The target is 4a-hydroxytetrahydrobiopterin dehydratase from Bacillaceae.

Target sequence: MSQIKKTAKALPGWTVEGEALWRTFTFDHFLKGIDFVQNVAAYSEGAQHHPVITIDHTAVSIKWTTVDEGKLTQKDIDAAKACNQFFEN

Starting minibinder sequence: QSWRVRARRDRADNVILVELSRVVDGRPEPPLVTLRSADPAIIAAGLEIIEDAEDGYLLPGVEASDSPAVLVAKAFALIQRIMRRAAAR

Predicted starting complex, target first:
Amino acid sequence: MSQIKKTAKALPGWTVEGEALWRTFTFDHFLKGIDFVQNVAAYSEGAQHHPVITIDHTAVSIKWTTVDEGKLTQKDIDAAKACNQFFEN
Amino acid sequence: QSWRVRARRDRADNVILVELSRVVDGRPEPPLVTLRSADPAIIAAGLEIIEDAEDGYLLPGVEASDSPAVLVAKAFALIQRIMRRAAAR
Repeated sequence: MSQIKKTAKALPGWTVEGEALWRTFTFDHFLKGIDFVQNVAAYSEGAQHHPVITIDHTAVSIKWTTVDEGKLTQKDIDAAKACNQFFEN
Repeated sequence: QSWRVRARRDRADNVILVELSRVVDGRPEPPLVTLRSADPAIIAAGLEIIEDAEDGYLLPGVEASDSPAVLVAKAFALIQRIMRRAAAR
């Protein structure tokens, strides 16, 4: 198993499926989920690395993968860590 | 580059989607943010706004200079408009 996948599997709350990291974050109400997504969007623009974000009521699902590499990279790991930080604070 | 906010029906999954996408060389990239609803009332109201367009409804007024927070807010405003229409039915 690659070092990137070992690191990805250790990320709190994230699941590795193929060459993607994903996590569903659940919020007390819709607007908290929207605030979270705004932070993630700002991160992705700054990092020039973009997730797939799906909002279904109070559940926010985020998927990170590096399409042009065809595999998980450190960009996905860094982005997943940033999402955890936004969620915790 | 530019941005697009679109509401469309996904017939395979039977949902209404509001999608925020970057547009590069006149072609939209896969959505950065997707707001999704399978609620039948929201689907019915969304179809009234889409007006049978196969490419969906393109939200006017989305600017290349919009910040990530503004882009997410515009996508959210579109799904809120659909939800208000559903409540009025």

All structures and outcomes here are model predictions, so experiments might show something different.

## Design 1: T34V

Binder T34, in strand 3, forms backbone hydrogen bonds with target I53 and I55. With valine there, the design scores below the start, which remains the running best. The variant cannot be placed reliably on the target. Valine keeps threonine's branched shape but lacks its hydroxyl, so that polar group may matter.

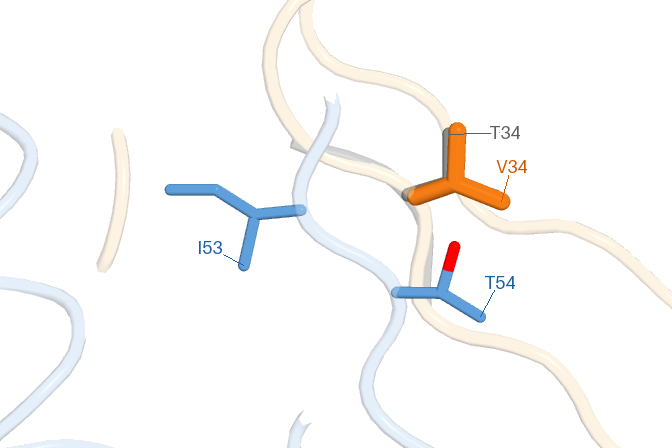
T34V near target I53 and T54, with the old side chain in gray, the new in orange and target residues in blue. Only one of the repeated predictions is pictured each time, with dashes for its possible hydrogen bonds; a bond that most other predictions lack is treated as absent in the text.

## Design 2: F76Y

On binder helix 2, F76 rests against the hydrophobic target residues F30, L31 and I34. Tyrosine improves the modelled interface greatly, and F76Y is carried forward. The ring keeps the same partners, while binder A69 gains a backbone hydrogen bond to target Q38. The added hydroxyl may suit a partly exposed site and settle the helix, though no direct contact explains so large a gain.

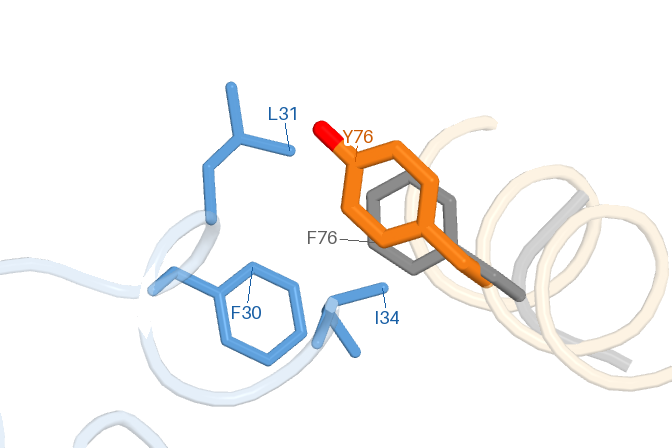
F76Y beside target F30, L31 and I34.

## Design 3: L35F

Binder L35 reaches from strand 3 to target F30 and I55. The phenylalanine variant is expected to be a weaker binder than the running best. It touches the same residues, so the cost may lie in fitting a larger, flat ring into a space suited to leucine.

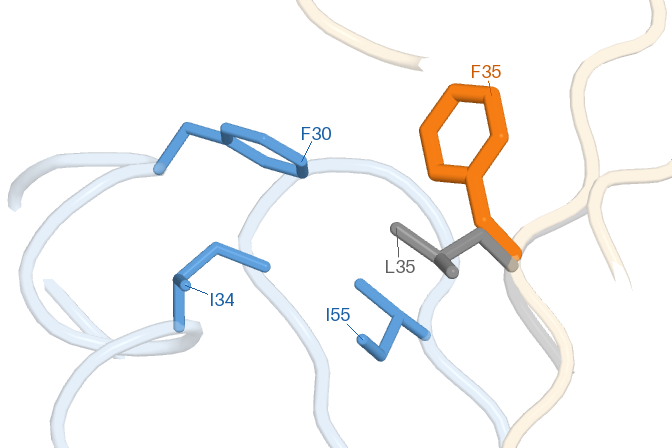
L35F with target F30, I34 and I55.

## Design 4: A69P

Early in binder helix 2, A69 touches target Q38 and hydrogen-bonds to it through the backbone. Proline here scores far below the running best. P69 keeps the bond and meets target A42, but binder P68 loses A42, and binder R22 loses its salt bridge to target E45 and its packing against H50. A proline directly after P68 may force an awkward seating of the helix.

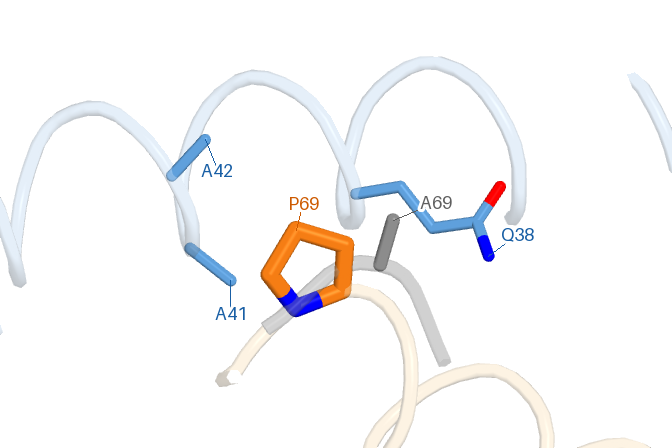
A69P near target Q38, A41 and A42.

## Design 5: L32V

In binder strand 3, L32 lies against target H50 and P51 and pairs its backbone with I53. The modelled interface deteriorates sharply with valine. Backbone pairing survives, but the side-chain contacts vanish, and binder R22 no longer rests on target H50. Valine is probably too short to reach this target loop.

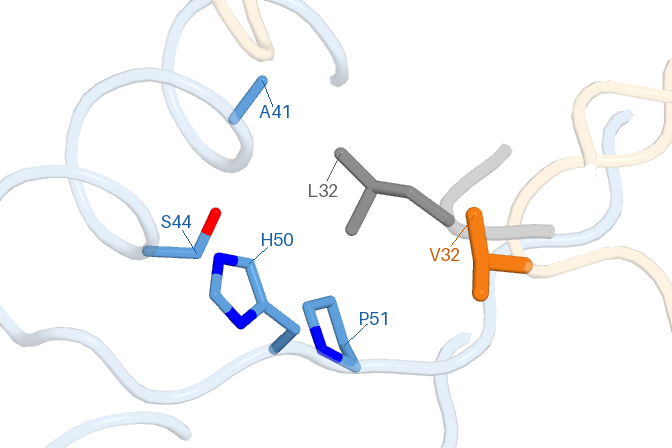
L32V with target A41, S44, H50 and P51.

## Design 6: V33L

Binder V33, also in strand 3, sits among target V37, I53 and I55. With leucine, the design is expected to be a much weaker binder. L33 keeps the isoleucines but loses V37, while binder L32 and I79 lose target P51 and F30, respectively. The longer side chain may wedge the surfaces apart, and leucine also favors strands less than valine does.

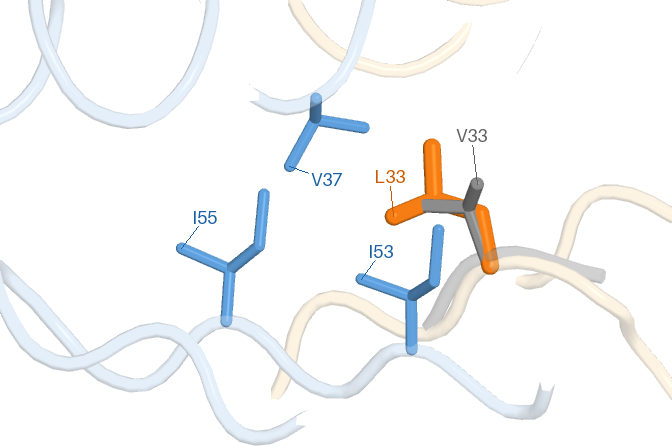
V33L among target V37, I53 and I55.

## Design 7: T34W

This change puts tryptophan at binder T34, whose backbone pairs with target I53 and I55. It scores far below the running best, and no dependable binding arrangement emerges. Like valine, tryptophan removes the hydroxyl, and its bulk may further disturb the paired strands.

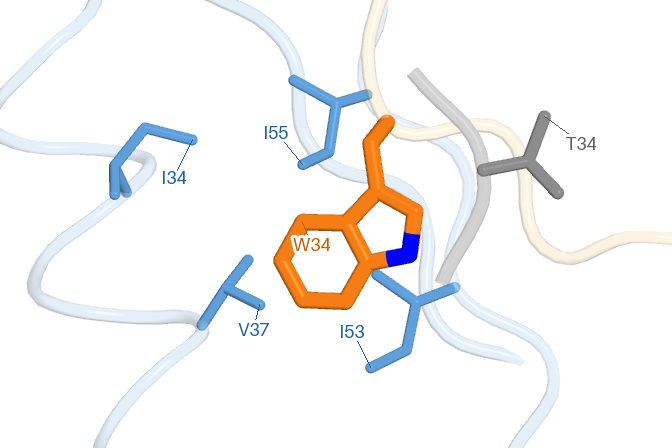
T34W with target I34, V37, I53 and I55.

## Design 8: P68F

P68 begins binder helix 2 and touches target A41, A42 and E45. The modelled interface improves with phenylalanine, making F76Y+P68F the running best. F68 contacts target A41, S44, H50 and P51 and makes a backbone hydrogen bond to E45, while binder A69 and V72 also reach A41. The ring spans the target's helix and loop, which apparently outweighs the losses: binder R22 gives up its E45 salt bridge and H50 packing, and binder L32 leaves P51.

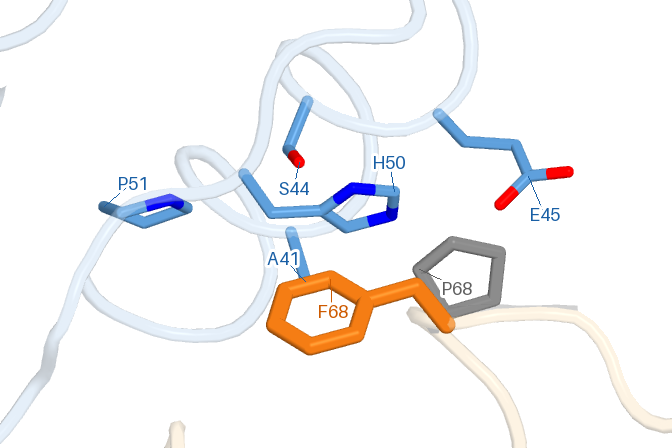
P68F with target A41, S44, E45, H50 and P51, the old binder overlaid on the new pose.

## Design 9: F68L

Leucine replaces binder F68, the ring against target A41, S44, H50 and P51. This design scores below the running best. L68 keeps A41 and the backbone bond to target E45 but loses the rest. Binder A69 and V72 leave A41, with V72 shifting to target V37 and Q38. Hydrophobicity alone seems insufficient without the ring's reach.

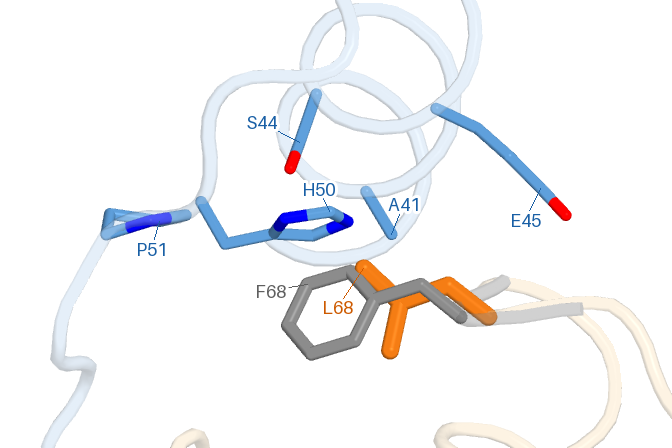
F68L beside target A41, S44, E45, H50 and P51.

## Design 10: L32F

In the running best, binder L32 holds only its backbone pairing with target I53. Phenylalanine makes the modelled interface deteriorate greatly. The pairing persists, so the contacts do not explain the drop. One possibility is crowding near target H50 and P51, where binder F68 already sits.

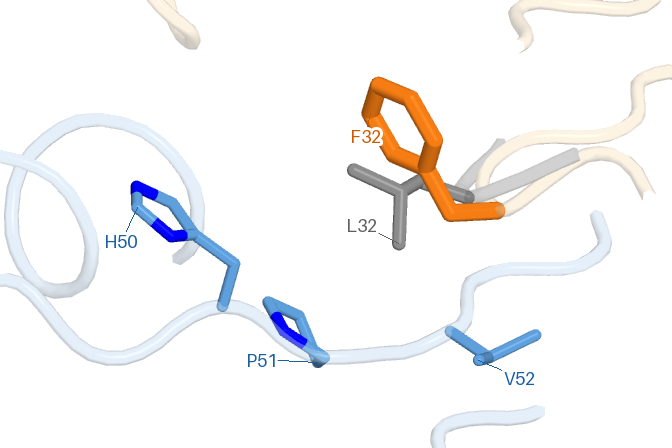
L32F near target H50, P51 and V52.

## Design 11: R22A

R22, on binder strand 2, now only grazes target H50. The alanine variant is expected to be a weaker binder. A22 has no lasting contact with the target, suggesting that a longer polar side chain contributes something at this edge, perhaps by supporting its binder neighbors.

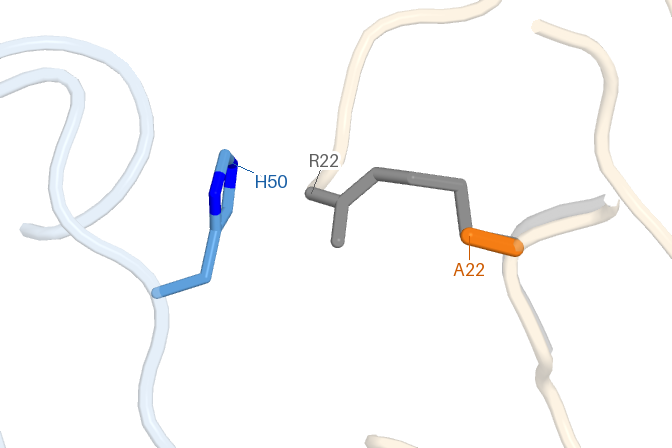
R22A near target H50.

## Design 12: L32V

Valine again replaces binder L32, now with F68 present and L32 making only its backbone bond to target I53. The design scores below the running best. That bond is unchanged, so no lost contact accounts for the result. Leucine's shape may still fill the space beside the target loop better.

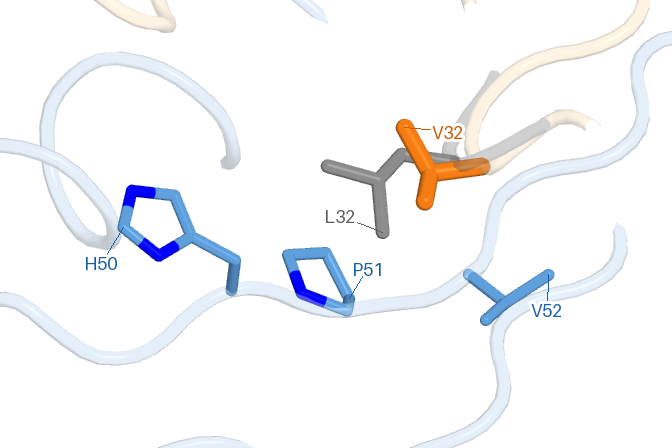
L32V beside target H50, P51 and V52.

## Design 13: R22Q

Glutamine takes the place of binder R22 and its glancing contact with target H50. The design scores about level with the running best and is not kept. Q22 makes no persistent target contact, while binder Y76 gains target I55. Set beside alanine, this suggests that length or polarity matters more here than positive charge.

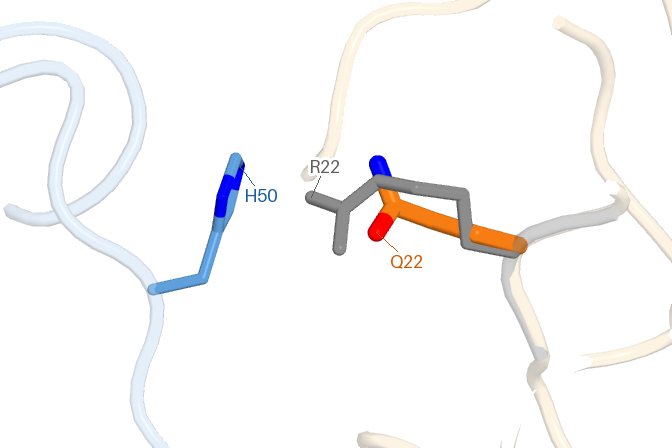
R22Q near target H50.

## Design 14: R11A

R11 lies in a binder loop and has no sustained contact with the target. With alanine the modelled interface is essentially unchanged, and the running best stands. A11 makes no steady contact either, so the position is probably too remote to matter.

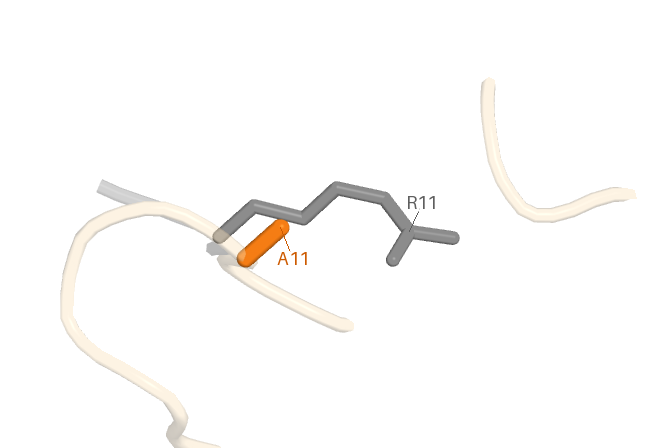
R11A, with no target residue close enough to draw.

## Design 15: A69P

Binder A69 now follows F68 and touches target A41. Proline in this setting scores above the running best and is carried forward. P69 contacts target A41, A42 and E45 and makes a backbone hydrogen bond to Q38. Proline often suits a helix's first turn, and the contrast with design 4 suggests that it fits here once position 68 holds phenylalanine instead of another proline.

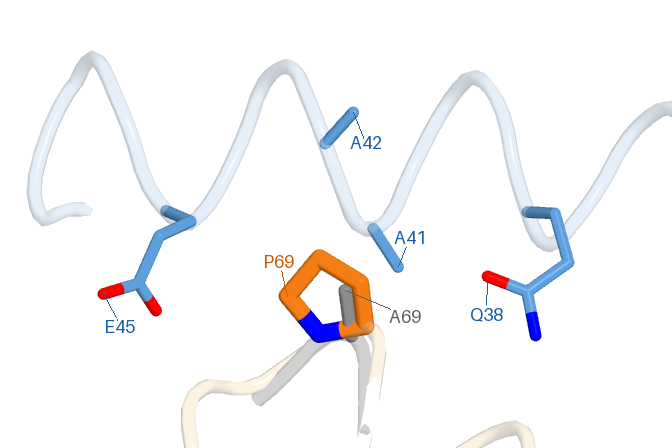
A69P with target Q38, A41, A42 and E45.

## Design 16: L35R

Binder L35 rests on target I55 within the paired strands. With arginine, the design is expected to be a far weaker binder, and its position on the target is uncertain. A long, charged side chain is probably costly in this hydrophobic space, where phenylalanine also fares worse than leucine.

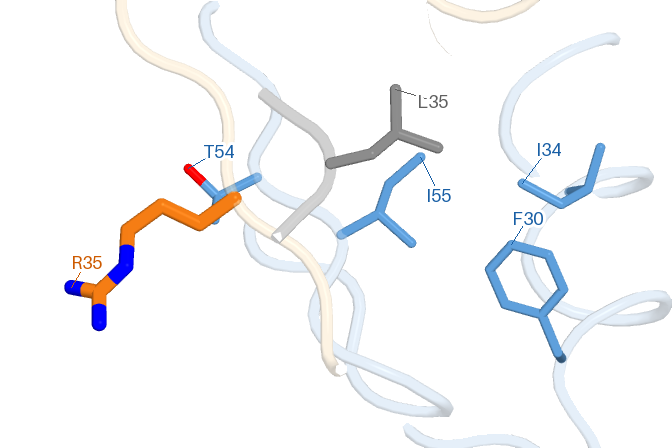
L35R overlaid on the earlier design's pose, with target F30, I34, T54 and I55.

## Design 17: S67Q

S67, in the binder loop before helix 2, touches target E45. Glutamine leaves the modelled interface about as it was and is not adopted. Q67 still meets E45, while binder Y76 gains target L31 and binder F68 loses target P51. This edge seems to accept either polar residue.

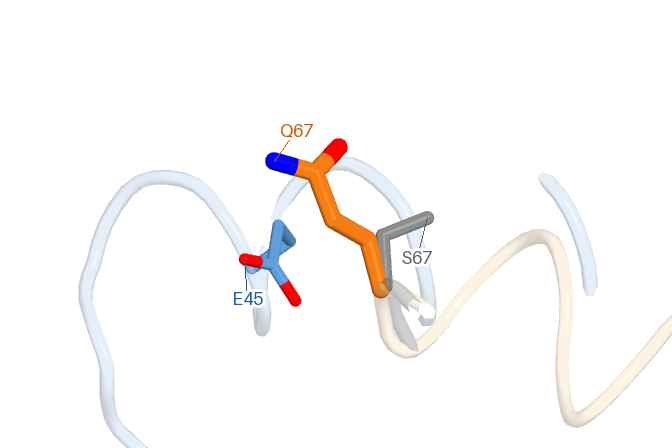
S67Q beside target E45.

## Design 18: A73T

On binder helix 2, A73 only brushes target Q38. The threonine variant scores roughly the same as the running best, so alanine stays. T73 hydrogen-bonds to Q38, and binder Y76 gains target L31. The new bond may merely replace bonds to water, giving little net benefit.

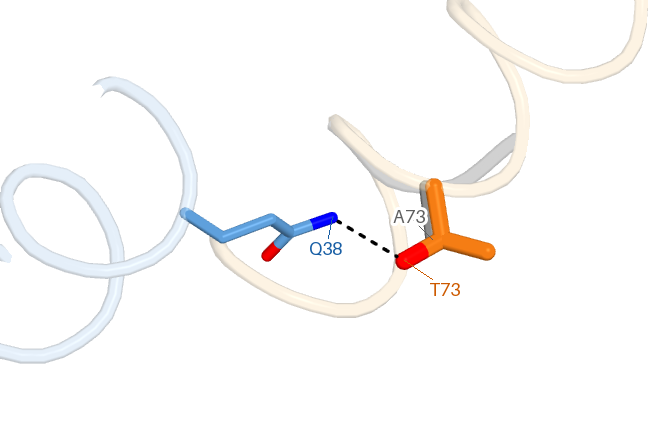
A73T beside target Q38.

## What this target wants

The best design overall is P68F+A69P+F76Y, which scores far above the start and has a confidently modelled interface.

Final sequence: QSWRVRARRDRADNVILVELSRVVDGRPEPPLVTLRSADPAIIAAGLEIIEDAEDGYLLPGVEASDSFPVLVAKAYALIQRIMRRAAAR

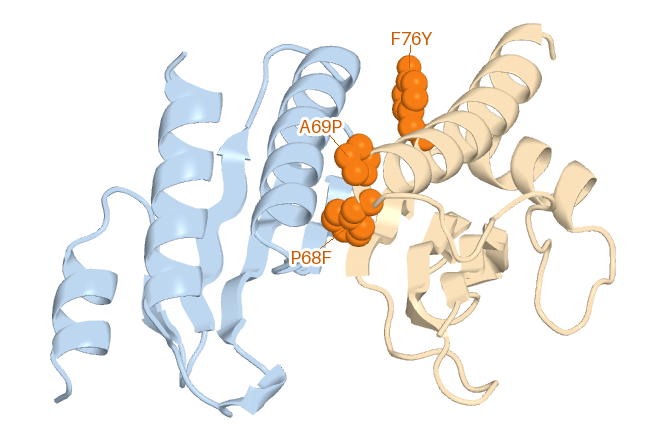
The final complex, with the target pale blue, the binder pale orange and the side chains changed by P68F+A69P+F76Y as orange spheres.

The predictions favor a binder strand, residues 32 to 36, that pairs its backbone with target I53 and I55. Along it they prefer leucine at 32 beside target H50, compact valine at 33, threonine at 34 and leucine at 35 against target I55. Binder R36 adds a salt bridge to target D56, though no variant tests it. Every change tried on this strand scores lower, so added bulk, a shorter side chain at 32, loss of the hydroxyl at 34 and arginine at 35 are best avoided.

On binder helix 2, the predictions favor aromatic side chains at two sites: phenylalanine at 68, spanning target A41, S44, H50 and P51, and tyrosine at 76 against target F30 and I34. Proline at 69 is favored after F68 but strongly disfavored after P68. Binder V72 and M83 add hydrophobic contacts with target A41 and F30, respectively, and are untested.

The binder's periphery is more permissive. With F68 present, position 22 accepts arginine or glutamine but fares worse with alanine, and the changes tried at 11, 67 and 73 make little difference to predicted binding.